# The Helical Face of a DksA C4-Type Domain as a Minibinder Site

An arginine set in a helix, with two more arginines close by, gives this site its character: a strongly basic patch beside a strip of small residues and an exposed phenylalanine. The target was the DksA C4-type domain-containing protein from Xanthomonadaceae, and the binder was a three-helix minibinder of 67 residues. Every structure and ranking described here was computed by a prediction model; none has been tested at the bench.

Target sequence: MGHNDHMDDNDGLAEFLIELLEGEHLDGAAAGITRRVIDRGLESLTDKQKFVFERDVMTTFGNATCDACENEIPMSEKAHALQNGGMCNYCWHMMEKLKNE

Starting binder sequence: PPPSDEELKEAILDLIFDVFYDLIKNYDYNDAEVDALVDAAFDADPETAAEILAKLKKILEKQKAKN

Computed backbone of the complex, before any changes:
Amino acid sequence: MGHNDHMDDNDGLAEFLIELLEGEHLDGAAAGITRRVIDRGLESLTDKQKFVFERDVMTTFGNATCDACENEIPMSEKAHALQNGGMCNYCWHMMEKLKNE
Amino acid sequence: PPPSDEELKEAILDLIFDVFYDLIKNYDYNDAEVDALVDAAFDADPETAAEILAKLKKILEKQKAKN
Repeated sequence: MGHNDHMDDNDGLAEFLIELLEGEHLDGAAAGITRRVIDRGLESLTDKQKFVFERDVMTTFGNATCDACENEIPMSEKAHALQNGGMCNYCWHMMEKLKNE
Repeated sequence: PPPSDEELKEAILDLIFDVFYDLIKNYDYNDAEVDALVDAAFDADPETAAEILAKLKKILEKQKAKN
């Protein structure tokens, strides 16, 4: 009986960071530190690396709001929002329903 | 067994971040050359990353020498 210590659905951070990299939203130190977080988790960063990560990645991208409803996009939805033009899942789902009537 | 290239790069990157942090925190140094050097270090082999560390240390020493 194993404990699952990482919960991808609840965190969503790794998926968000991967999408930031694949979409080429990051460069320089921000891109490099983001690969480290993806590979080894946020806890692997030294205090100095974490400072740069928070300044250059999370402050810039981590507080996105939905372009349609202006609600904050929760972390679990941010990767999809980067792909869908900046919408939270609710607004995207509503748009998809209208398209597939 | 010897460290992998990835392990060597991570160790050098930690040292690079010591210097980078000092530049931005203590000298408010916001320079595109420094950011490009840090970026280059992430994709470099360990020897090139060490050369980048040396360049960043020289930049830091120049900042310390200014009043």

The central arginine is the target's R36, and its neighbours are R35 and R40. In the starting model, E10 on binder helix 1 formed salt bridges with R36 and R40. Further along that helix, D18 paired with the target's K48, while F17, F20, Y21, I24 and K25 lay against I33, Q49, V52, A29, K48 and F51. Binder helix 2 covered the target's small residues, with D35 and D39 on G28, V38 on A29, and F42 on G32 and I33. Each mutant below was built on the running best at that point.

## The G32–I33 surface and the turn at G28

The first mutant carried F42R. F42, on binder helix 2, rested its ring on the target's G32 and I33. The mutant ranked far worse, and the starting design remained the running best. The model gave no reliable placement for R42, so its contacts cannot be read. A likely reason is that a charged side chain replaced an aromatic one on a surface offering mainly nonpolar contact.

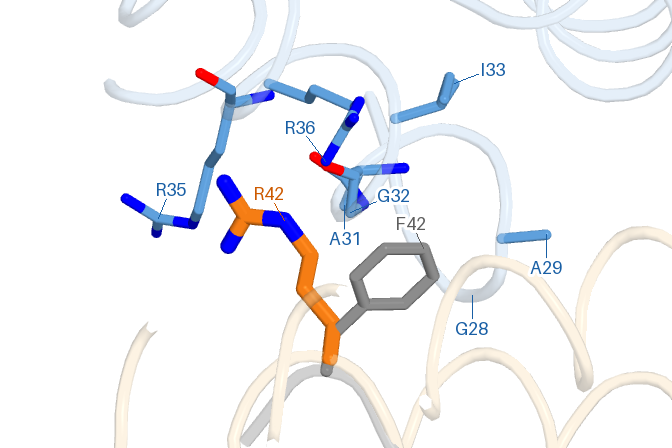
F42R laid onto the earlier design's pose, with the old side chain in gray, the new one in orange and target residues G28, A29, A31, G32, I33, R35 and R36 in blue. Each close-up shows one of several predicted models, with close polar atoms joined by dashes; the text follows the consensus of the predictions, so the two can differ.

The next substitution was D35V, also on helix 2. D35 sat against the target's G28, with its negative charge close to another, the target's D27. The mutant ranked far worse and was not carried forward. V35 had no trustworthy position in the model. Valine removed the like charge, so repulsion alone cannot account for the result; the loss of a polar side chain may have mattered more.

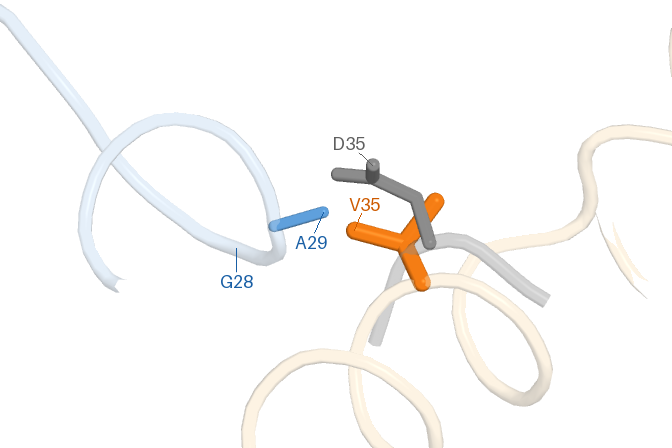
D35V, with target residues G28 and A29.

## From K48 and F51 back to G28

Y21E changed a helix 1 residue whose ring lay across the target's K48 and F51. This mutant ranked worse, though not by the widest of margins, and the running best stood. E21 was not placed with confidence. Glutamate could in principle attract K48, but it has no aromatic ring to set against F51, and that loss probably counted for more.

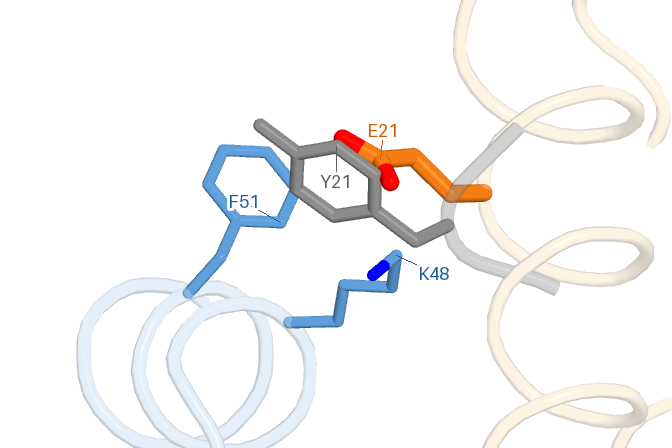
Y21E, with target residues K48 and F51.

D35N returned to the position beside G28, still occupied by aspartate in the running best. The substitution kept the side chain's approximate size but removed its charge near D27. The mutant ranked far better and became the new running best. N35 still touched G28, its side chain hydrogen-bonded to the backbone of A29, and the two residues also shared a backbone-to-backbone hydrogen bond. Elsewhere, the binder's D43 gained a salt bridge with the target's R35. Relief of the like charge, with polarity retained, is a reasonable inference.

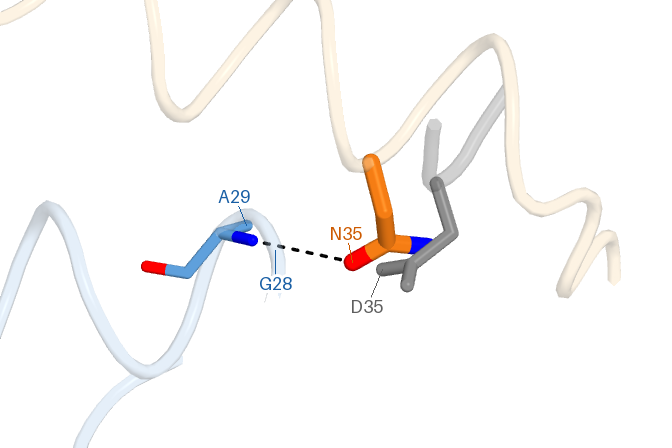
D35N, with target residues G28 and A29.

Two helix 1 substitutions were then combined, Y21S and I24V. Y21 covered K48 and F51, and I24 now lay against the target's R55. The double mutant ranked far worse, leaving the D35N design in place. Neither new side chain was positioned dependably. Both substitutions reduced the surface available for packing, which may explain the drop, but the pair does not show how much each contributed.

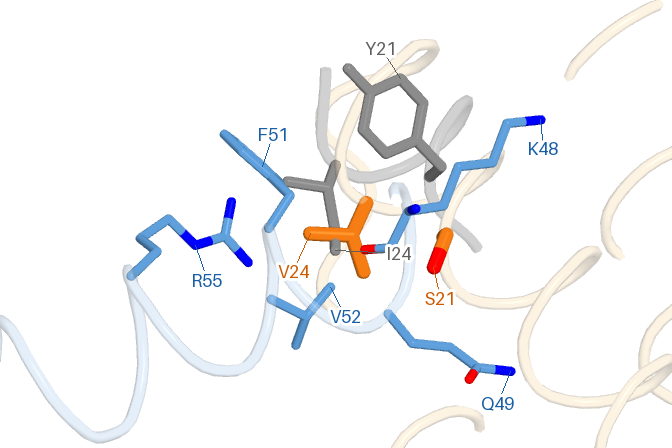
Y21S and I24V, with target residues K48, Q49, F51, V52 and R55.

## Helix 1 beside T46, Q49 and the arginines

D5S and D14A were introduced together. D5 had no lasting contact with the target, and D14 only grazed T46. Even so, the mutant ranked far worse and was set aside. The model was unsure of both new residues, and the earlier contacts do not explain so large a fall. Both substitutions removed negative charge from a binder facing a basic surface, which is one possible factor.

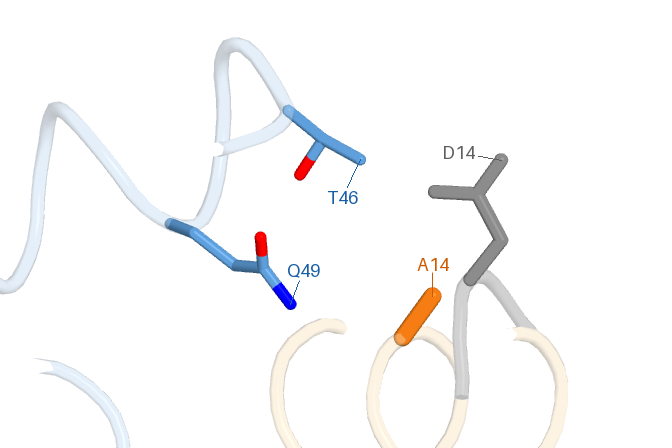
D14A, with target residues T46 and Q49.

The following mutant paired L13T with F17M. L13 made slight contact with the target's R36 and Q49, whereas F17 was well buried against I33, K48, Q49 and V52. The combination was predicted to destabilize the complex strongly, ranking far worse, so the running best did not change. No firm pose emerged for T13 or M17. The helix lost a greasy side chain at one position and an aromatic ring at the other; weaker nonpolar packing is plausible, but the two effects cannot be separated.

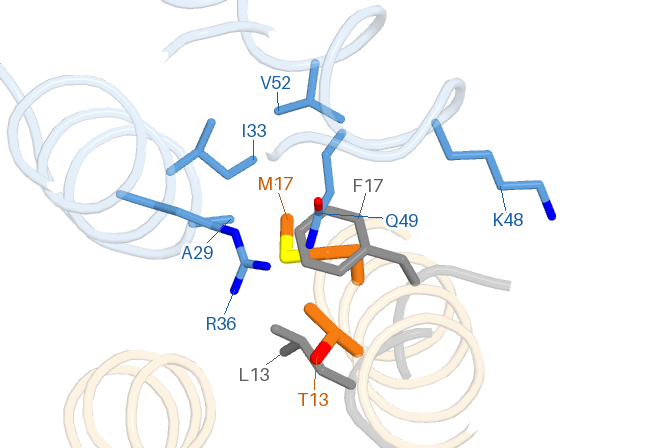
F17M and L13T, with target residues A29, I33, R36, K48, Q49 and V52.

E10K and D43E altered two acidic residues facing the arginines. E10 bridged R36 and R40 from helix 1, and D43 bridged R35 from helix 2. This mutant ranked far worse and was not retained. Neither K10 nor E43 kept a stable contact with the target. Lysine at 10 put a positive charge opposite two others, a likely source of repulsion, although the accompanying change at 43 prevents a clean assignment.

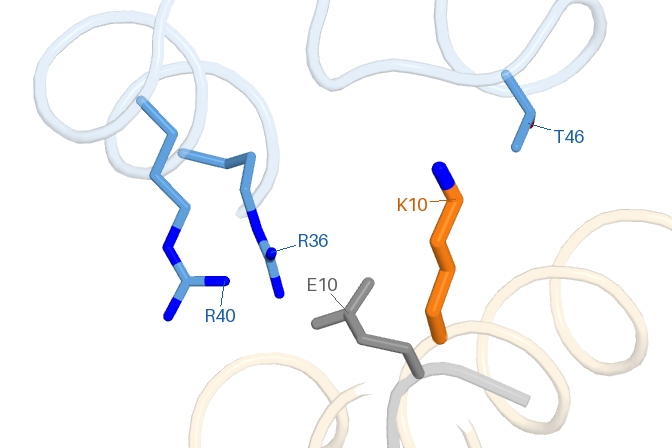
E10K, with target residues R36, R40 and T46.

## Helix 3, the nonpolar patches and the loop near R55

K62E reversed a charge on binder helix 3, where K62 had no steady contact with the target. The mutant ranked about the same, and the running best was kept. E62 likewise made no lasting contact, consistent with a position too far from the target to matter much.

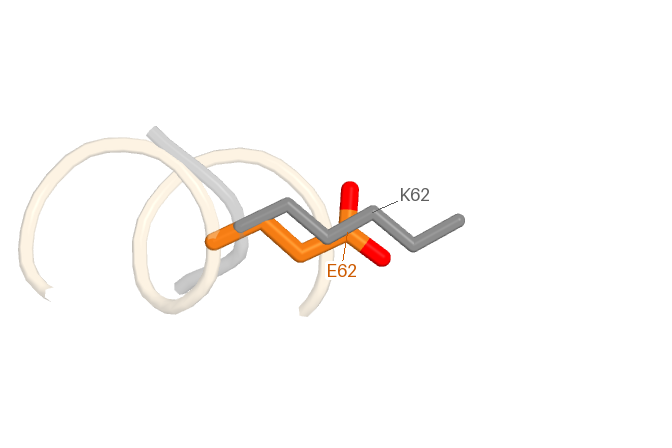
K62E, with no target residue close enough to be drawn.

Y21G and F42I joined changes on two helices. Y21 covered K48 and F51, while F42 packed against G32, I33 and R36. The double mutant ranked far worse and was discarded. The new side chains could not be placed reliably. Both aromatic rings were gone, and the lost packing surface is a probable cause, with the share of each left open.

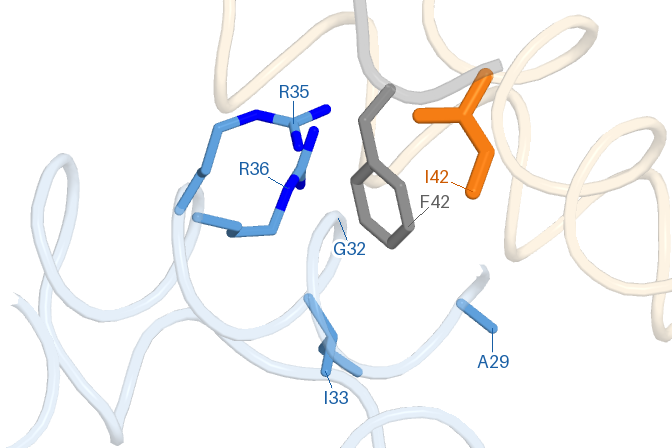
F42I laid onto the earlier design's pose, with target residues A29, G32, I33, R35 and R36.

N30E changed the loop between helices 1 and 2, where N30 had no steady contact with the target. The substitution was predicted to stabilize the complex: the mutant ranked better and became the running best, now carrying N30E and D35N. E30 formed a salt bridge with the target's R55, although it also came near the like-charged D56. The attraction to R55 probably outweighed that repulsion.

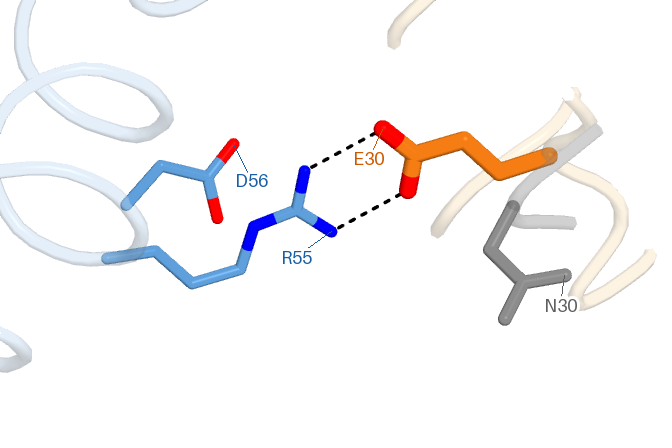
N30E, with target residues R55 and D56.

## K48, the G28 turn and the arginine flank

D18P replaced a helix 1 aspartate that formed a salt bridge with the target's K48. The mutant ranked far worse, and the running best was unchanged. P18 lacked a dependable placement. Proline fits poorly within a helix, so helix 1 itself may have been disturbed.

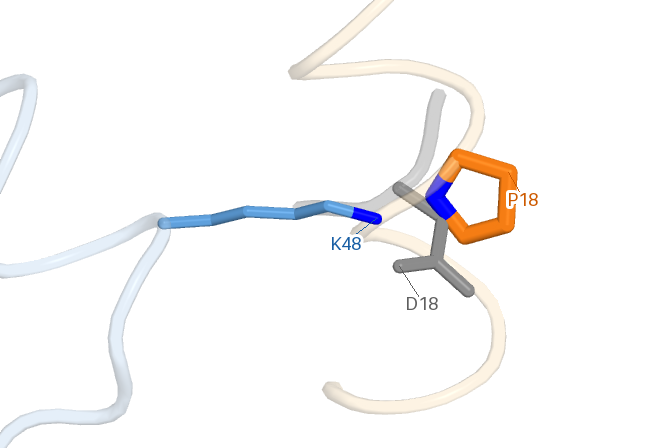
D18P laid onto the earlier design's pose, with target residue K48.

D39E lengthened an acidic side chain on helix 2. D39 touched G28, formed a salt bridge with R35, and hydrogen-bonded to R35 through its own backbone. The mutant ranked about the same and was not carried forward. E39 kept the salt bridge and the contact with G28, and its side chain gained a hydrogen bond to the backbone of G28. Meanwhile F17 lost V52, N35 lost its backbone-to-backbone hydrogen bond with A29, and D43 lost R35. Gains and losses seem roughly to have cancelled.

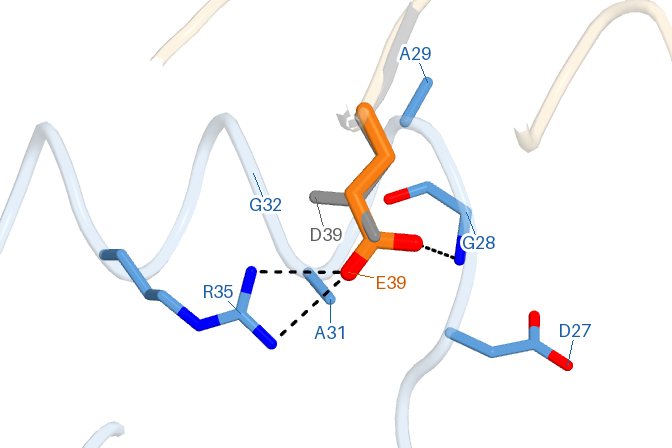
D39E, with target residues D27, G28, A29, A31, G32 and R35.

E10K appeared again, this time with F20L. E10 held R36 and R40, and F20 packed on A29 and V52. The mutant ranked far worse, so both original residues stayed. The model settled on no clear position for either replacement. Lysine facing arginines again offers a plausible explanation, but the loss of the F20 ring came with it.

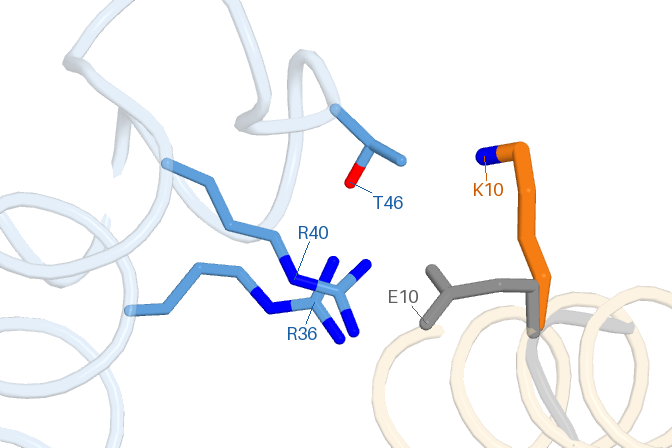
E10K laid onto the earlier design's pose, with target residues R36, R40 and T46.

D18Y exchanged the aspartate paired with K48 for an aromatic residue. It, too, ranked far worse and left the running best intact. Y18 did pack on K48, so contact was not lost altogether. What disappeared was the opposite charge, absent from the proline mutant as well, and this is the likelier reason.

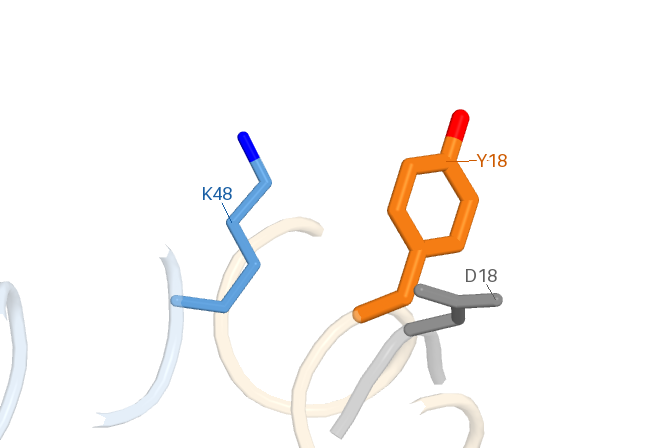
D18Y, with target residue K48.

L13R placed a long, charged side chain where leucine had lightly touched R36 and Q49. The mutant ranked far worse and was rejected. R13 had no well-defined pose. Positive charge brought near R36 would be expected to repel it.

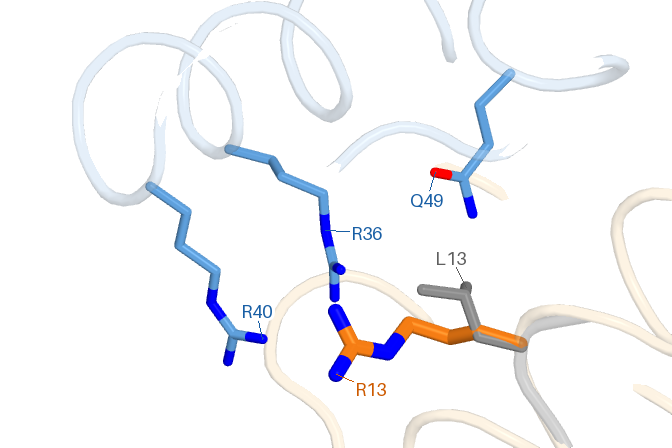
L13R laid onto the earlier design's pose, with target residues R36, R40 and Q49.

## The chain start and the A29 backbone

P1G and N35Q were made together. P1, at the start of the chain, had no steady target contact; N35 touched G28 and hydrogen-bonded to A29 through both side chain and backbone. The mutant ranked better and replaced the running best. G1 still made no lasting contact. Q35 kept the side-chain hydrogen bond to the backbone of A29 but lost the other two interactions, and F17 no longer packed on V52. The contacts therefore do not explain the gain, nor can it be assigned to either substitution.

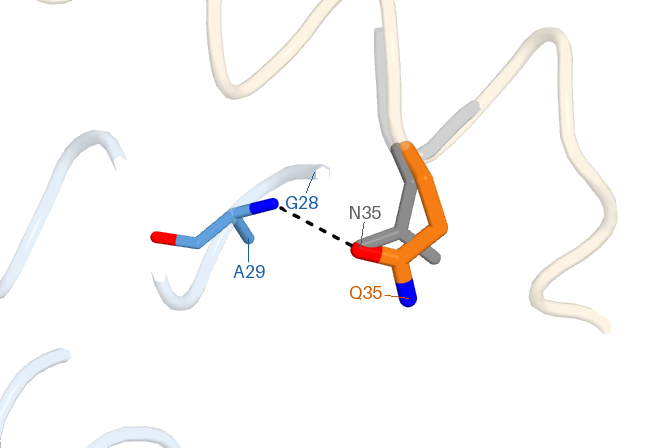
N35Q, with target residues G28 and A29.

## The complete interface

The overall best design was this last mutant, which combined P1G, N30E and D35Q relative to the start and ranked far better than it. The model was confident in its interface, which also included a salt bridge between E6 and the target's R40.

Final binder sequence: GPPSDEELKEAILDLIFDVFYDLIKNYDYEDAEVQALVDAAFDADPETAAEILAKLKKILEKQKAKN

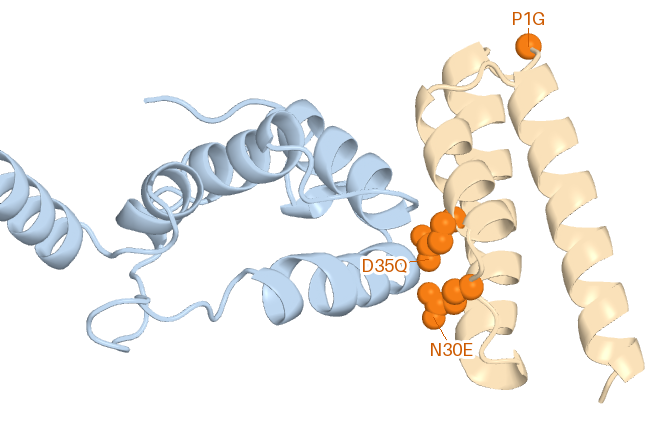
The whole final complex, with the target in pale blue, the binder in pale orange and the side chains that differ from the start shown as orange spheres.

## What this target wants from a binder

The predictions favored acidic side chains opposite the target's basic ones. At 18, aspartate facing K48 outranked both proline and tyrosine. At 10, glutamate facing R36 and R40 was favored over lysine, though lysine was only tried alongside other changes. Glutamate at 30, near R55, helped on its own. At 39, aspartate and glutamate were about equally suitable beside G28 and R35.

Aromatic residues were favored on the nonpolar patches. Tyrosine at 21 suited K48 and F51, and phenylalanine at 42 suited G32 and I33; single substitutions to charged residues ranked worse at both. Phenylalanine at 17 and 20 probably matters too, but was only replaced in combinations.

Position 35, by G28 and A29, called for a polar, uncharged side chain: asparagine clearly outranked aspartate, while valine did badly. Glutamine was also accepted, although its benefit over asparagine is unproven because P1G came with it. The predictions advise against positive charge near the arginines, including at 13, and against proline within helix 1. Position 62 appeared free to vary, at least between lysine and glutamate.